Refining a minibinder against a clostridial ankyrin-repeat protein

Our target was a stretch of three ankyrin repeats from a Clostridia protein.

Target sequence: MNIFKSKDIISATKNNDIELVKSLIKSSNIDYKDKNHKSAIFYAVDNCNIDILDLLIENGADVFIKDDRGLTIFHYGMLSENSTLIDYLFYRKKFNVDIKKINKEVKDINLKDDRVFLNIIKKIF

Starting binder: MIEELRKIVEKAEEEESIDEAKEKNDEVMDEAERRGELTQSAFIELVKLAGRLLKKLIEVKAEQQ

All structures and binding outcomes here came from computation, not experiment.

We began with p.Ile44Val + p.Gly51Ser, in the binder's third helix. Ile44 rested against target Ser83, Ile86 and Asp87, while Gly51 grazed target Met78 and Leu79. Predicted binding was sharply reduced, and no reliable bound arrangement emerged. Valine may have been too short, or serine too crowded.

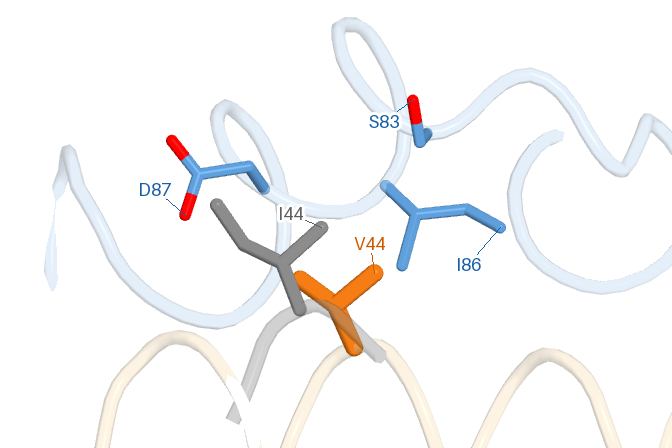
The p.Ile44Val site, with the old side chain in gray, the new one in orange, and target Ser83, Ile86 and Asp87 in blue. Throughout, dashed lines are the polar contacts of just the one model drawn; the description keeps to bonds found in a majority of the models.

Next came p.Gln40Met, earlier in that helix, where glutamine hydrogen-bonded to target Asp87 and leaned on Tyr91. This reduced predicted binding. Methionine kept the tyrosine contact but could not make the hydrogen bond, which probably explained the loss.

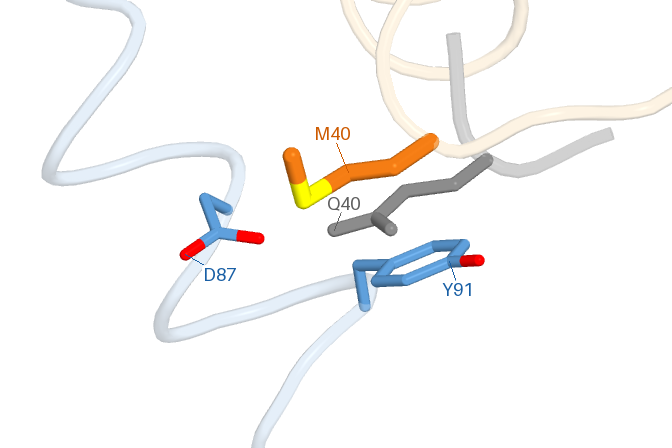
The p.Gln40Met substitution beside target Asp87 and Tyr91.

In p.Val47Arg + p.Lys61Glu, the original valine touched target Met78 and Ile86, and the lysine lay along target Leu111 and Phe117. Predicted binding was greatly reduced, leaving no convincing complex. A charge in valine's greasy site was a plausible cause, although the charge reversal at 61 could have contributed.

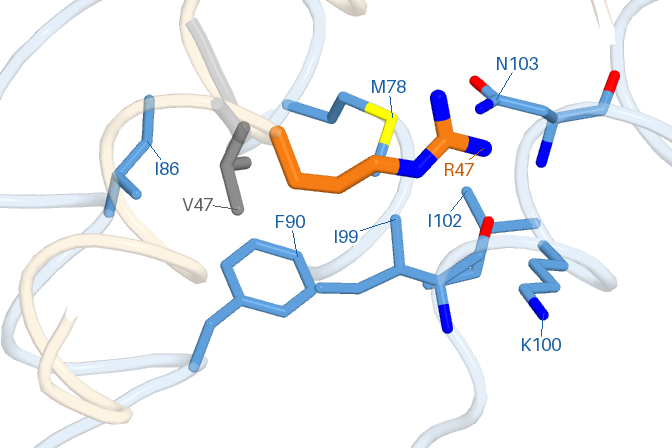
The p.Val47Arg substitution overlaid on the parent's pose, near target Met78, Ile86 and Phe90.

The mutant p.Ala50Leu replaced a mid-helix alanine that scarcely reached target Met78 and Asn103. Predicted binding improved greatly. Leucine settled against Met78, probably filling hydrophobic space that alanine left empty. Farther along, binder Ile58 traded target Ile121 for Leu118, and binder Ala62 reached target Asp114. This mutant became the parent, the design we built on.

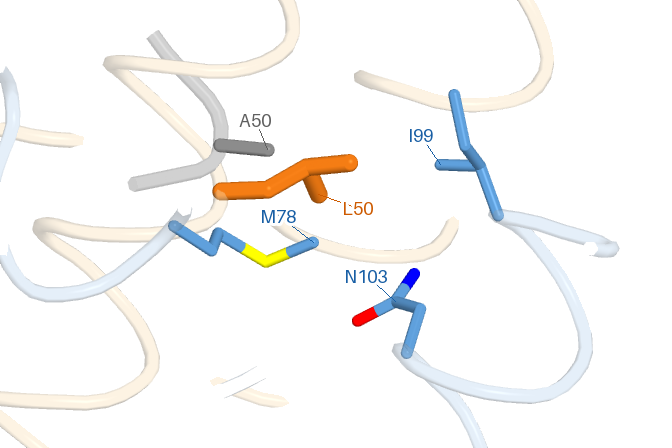
The p.Ala50Leu substitution with target Met78, Ile99 and Asn103.

We then tried p.Lys48Leu + p.Leu54Trp. Lys48 touched target Glu81 and Ile86 and hydrogen-bonded to Ser83; binder Leu54 sat against target Leu79 and Val106. The result was a large reduction in predicted binding, with the binder's placement uncertain. Tryptophan's bulk may have been responsible, but it was not tested alone.

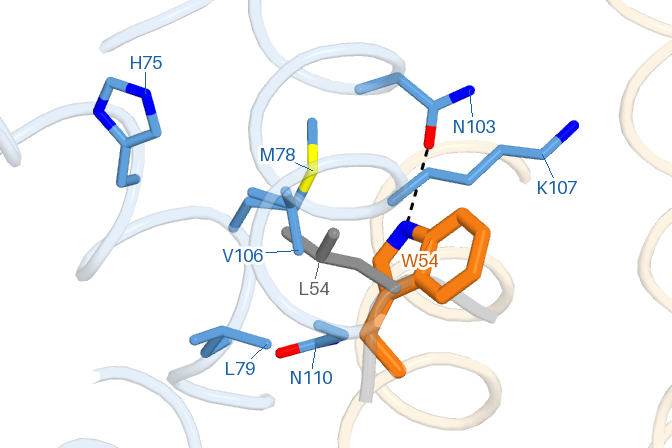
The p.Leu54Trp substitution among target Met78, Leu79 and Val106.

With p.Phe43Met + p.Ile58Leu, we changed both ends of the third helix. Phe43 nestled among target Phe90, Tyr91 and Ile99, and binder Ile58 among target Leu111, Phe117 and Leu118. Predicted binding was strongly reduced, and no dependable complex formed. Both replacements were hydrophobic, suggesting that shape mattered at one site or both.

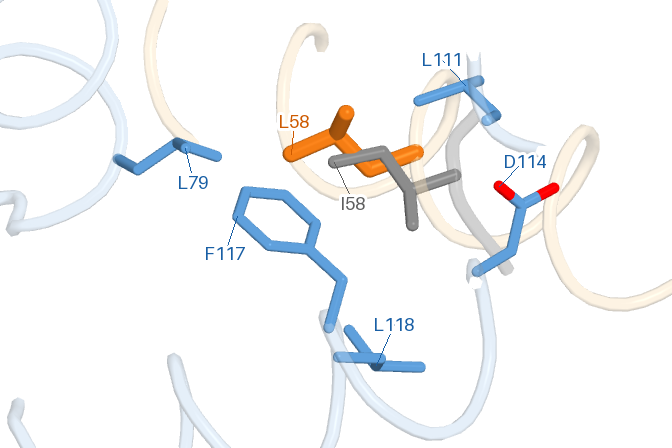
The p.Ile58Leu substitution overlaid on the parent's pose, near target Leu111, Phe117 and Leu118.

The pair p.Val47Trp + p.Ala62Lys altered the valine facing target Met78, Ile86 and Phe90, and an alanine that touched target Asp114 and Arg115, with a backbone hydrogen bond to the latter. Predicted binding was much reduced, with no trustworthy contacts to inspect. Tryptophan may have overfilled its site, or lysine may have repelled target Arg115.

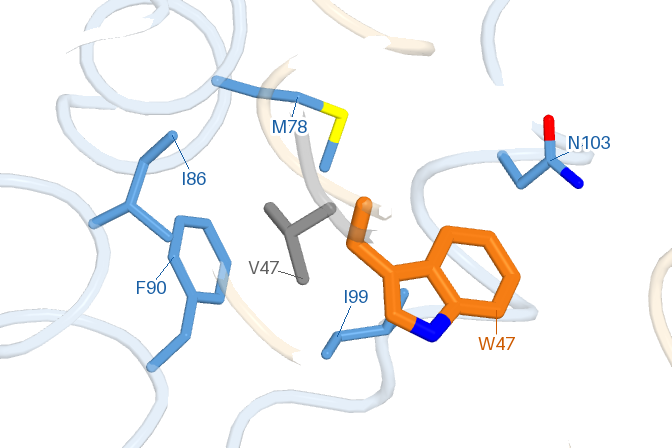
The p.Val47Trp substitution overlaid on the parent's pose, near target Met78, Ile86 and Phe90.

In p.Asp30Leu + p.Phe43Arg, we replaced a second-helix aspartate salt-bridged to target Lys100, and the ring lying against target Phe90, Tyr91 and Ile99. Predicted binding was reduced. Leu30 found no steady partner, and Arg43 kept only the tyrosine contact. Losing the bridge, the aromatic packing or both probably outweighed new contacts along the second helix.

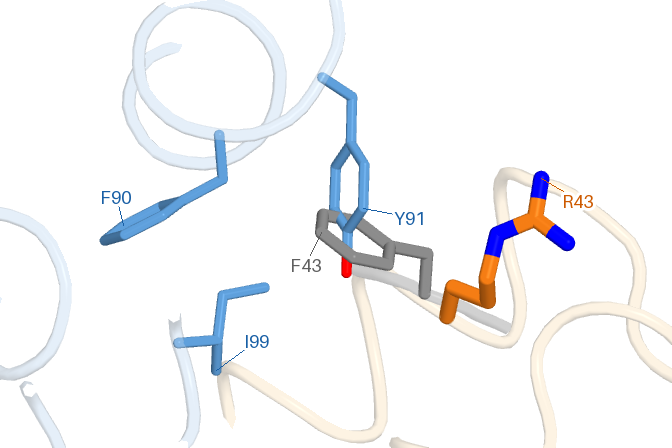
The p.Phe43Arg substitution with target Phe90, Tyr91 and Ile99.

The single substitution p.Ile58Tyr changed the residue beside target Leu111, Phe117 and Leu118. It reduced predicted binding severely, and the binder could not be placed reliably. A large ring with a polar tip probably fitted poorly in this hydrophobic patch.

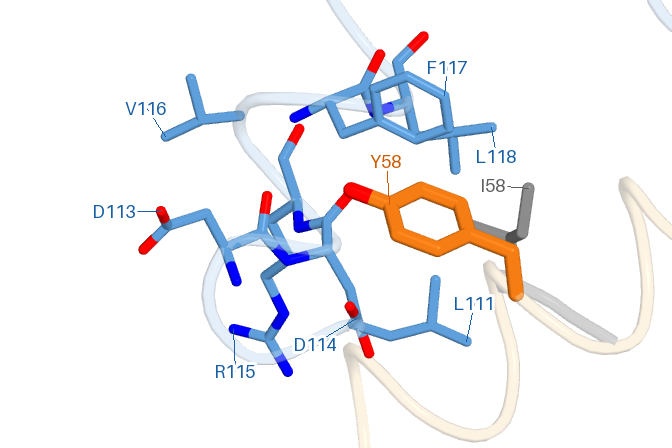
The p.Ile58Tyr substitution overlaid on the parent's pose, near target Leu111, Phe117 and Leu118.

Then p.Leu54Gly removed the side chain touching target Leu79 and Val106. Predicted binding was reduced. Glycine hardly reached either residue, and contacts shifted elsewhere. Lost packing was a likely reason, and glycine may also have loosened the helix.

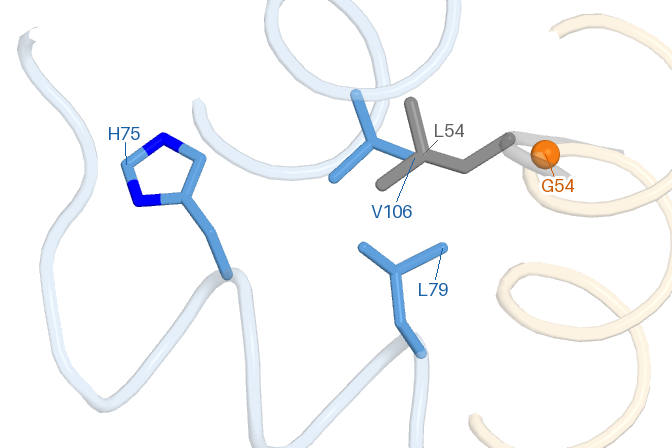
The p.Leu54Gly substitution with target His75, Leu79 and Val106.

We turned to p.Lys22Phe + p.Lys48Ala. Lys22, in the second helix, only brushed target Asn103 and Val106; binder Lys48 touched target Glu81 and Ile86 and hydrogen-bonded to Ser83. Predicted binding improved. Phenylalanine lay against target Asn103 and Lys107, while alanine made little contact. Replacing a positive charge near that target lysine with a ring may have helped, even though binder Asp19 lost its salt bridge there. Neither substitution was isolated, and both passed into the new parent.

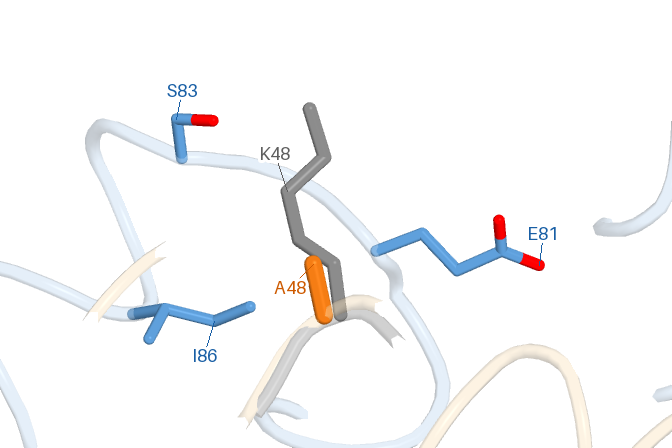
The p.Lys48Ala substitution with target Glu81, Ser83 and Ile86.

Next was p.Leu54Asn + p.Lys61Tyr. Leu54 now contacted target Met78, Leu79, Asn103 and Val106, whereas binder Lys61 skimmed target Lys107 and Leu111. Predicted binding was essentially unchanged, so the parent stayed. Asparagine still touched target Val106, hydrogen-bonded to Asn103 and made a backbone hydrogen bond with Asn110; tyrosine met target Asn110 and Leu111. These gains may have offset leucine's lost packing.

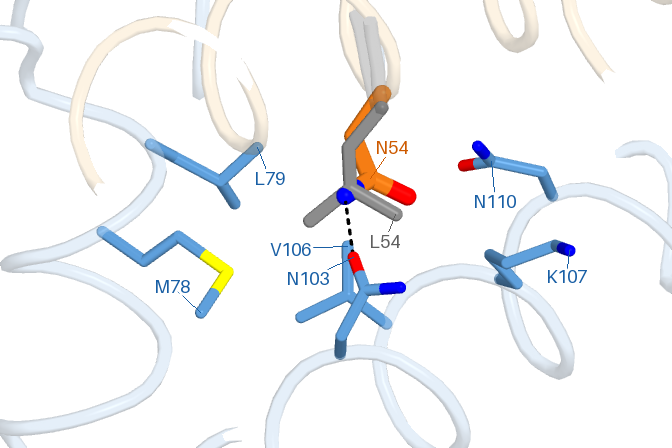
The p.Leu54Asn substitution with target Asn103, Val106 and Asn110.

In p.Lys55Asn + p.Ala62Val, the lysine had touched target Leu79, Glu81 and Ile124, with a salt bridge to Glu81 and a hydrogen bond to Leu79's backbone. The alanine by now had no steady partner. Here predicted binding was improved. Asparagine kept the backbone bond and hydrogen-bonded to target Glu81, valine reached target Arg115 and Leu118, and binder Glu59 gained a salt bridge to target Lys122. Extra packing near the helix end may have contributed, but the credit belonged to the pair, which we carried forward.

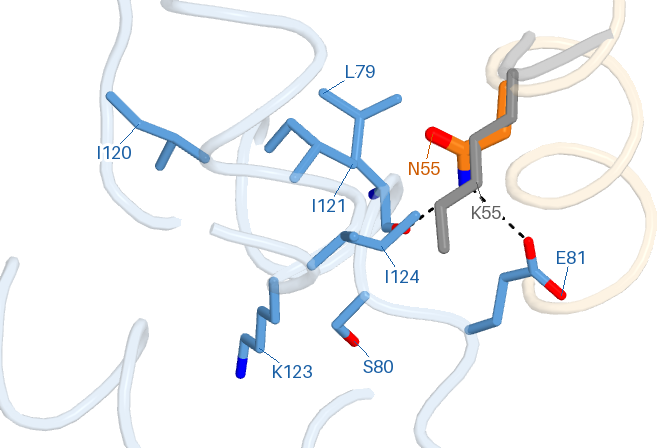
The p.Lys55Asn substitution with target Leu79, Glu81 and Ile124.

The mutant p.Phe43Val + p.Val47Arg changed neighbors one turn apart, which together covered target Phe90, Tyr91, Ile99, Met78 and Ile86. Predicted binding was heavily reduced, without a credible bound structure. Shrinking one hydrophobic residue while charging the other probably disrupted this patch.

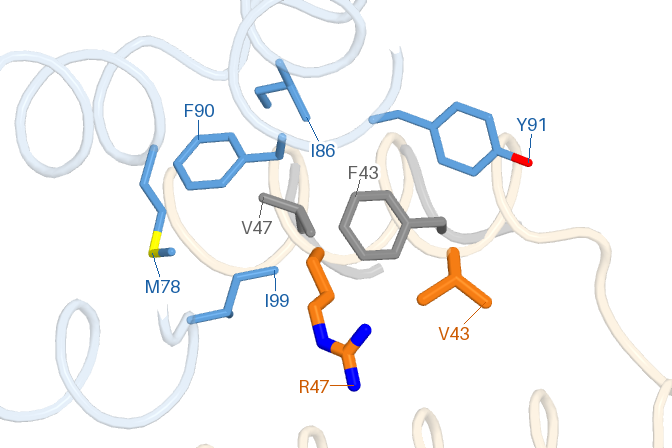
The p.Phe43Val + p.Val47Arg mutant overlaid on the parent's pose, near target Met78, Ile86, Phe90 and Tyr91.

For p.Val47Ile + p.Leu54Trp, recall that valine touched target Met78 and Ile86, and leucine touched target Met78, Leu79, Asn103 and Val106. Predicted binding was reduced by a wide margin. Isoleucine added target Phe90 and Ile99, tryptophan traded target Met78 and Asn103 for Lys107, and binder Glu59 lost its salt bridge. The contacts did not readily explain so large a drop, though both mutants carrying Trp54 fared badly.

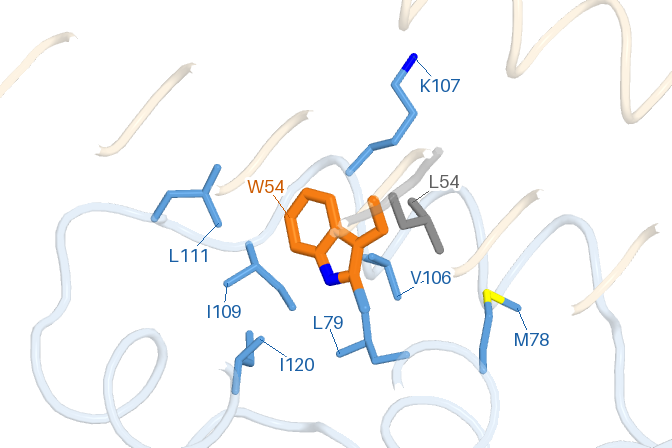
The p.Leu54Trp substitution with target Leu79, Val106 and Lys107.

With p.Phe22Lys + p.Asn55Lys, we restored two original lysines. Phe22 had rested on target Asn103 and Lys107, and binder Asn55 had hydrogen-bonded to target Glu81 and the Leu79 backbone. Predicted binding was greatly reduced. Lys22 hydrogen-bonded to target Asn103 but sat near the positive Lys107; binder Lys55 regained its salt bridge to target Glu81 but lacked the backbone bond. Repulsion, the missing ring or that missing bond could have been responsible.

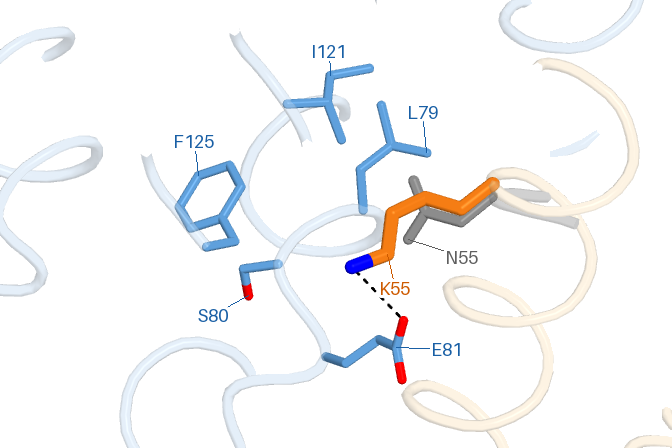
The p.Asn55Lys substitution with target Leu79, Glu81 and Ile121.

The substitution p.Val47Lys changed only the valine against target Met78 and Ile86. Predicted binding was sharply reduced, and no reliable complex remained. As suspected with arginine, this hydrophobic site probably could not accommodate a long, charged side chain.

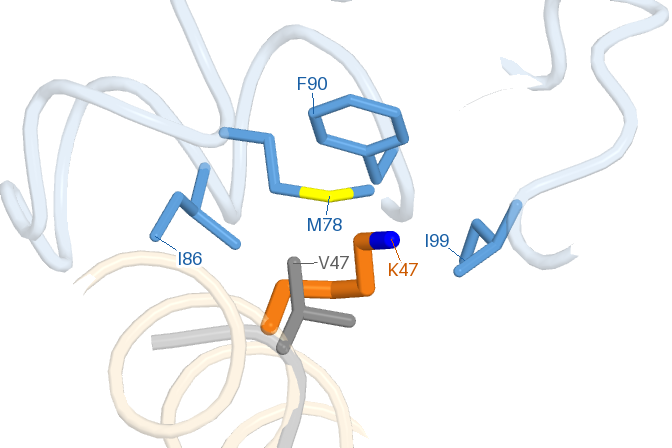
The p.Val47Lys substitution overlaid on the parent's pose, near target Met78, Ile86, Phe90 and Ile99.

The best design was therefore p.Lys22Phe + p.Lys48Ala + p.Ala50Leu + p.Lys55Asn + p.Ala62Val. Its predicted binding was greatly improved over the start, and its interface was modelled with confidence.

Final binder: MIEELRKIVEKAEEEESIDEAFEKNDEVMDEAERRGELTQSAFIELVALLGRLLNKLIEVKVEQQ

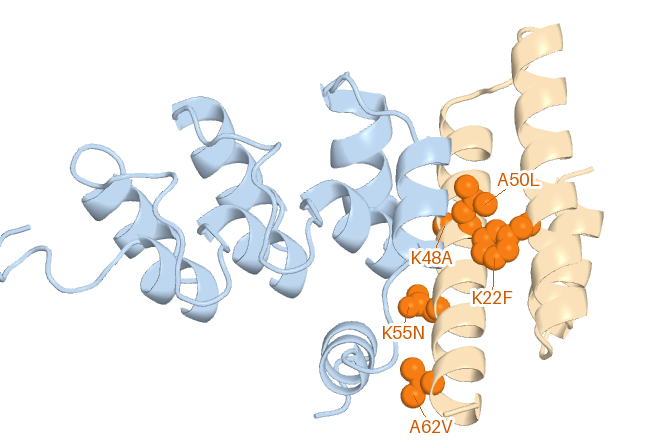
The final complex, with the target pale blue, the binder pale orange and side chains that differ from the start as orange spheres.

So what did this target want? The predictions favored a closely fitted hydrophobic face on the binder's third helix: an aromatic ring at 43 against target Phe90 and Tyr91, a compact valine at 47 against target Met78 and Ile86, and isoleucine at 58. Leucine at 50 gave the only gain traceable to a single substitution. Leucine also suited 54, although asparagine was tolerated there alongside tyrosine at 61.

Around that face, the predictions favored glutamine at 40, hydrogen-bonding to target Asp87, and two pairs of changes: phenylalanine at 22 with alanine at 48, and a hydrogen-bonding asparagine at 55 with valine at 62. They argued against positive charge at 47, glycine at 54 and tyrosine at 58. On the weaker evidence of double mutants, they also discouraged tryptophan at 47 or 54, removing the ring at 43, and returning lysines to both 22 and 55.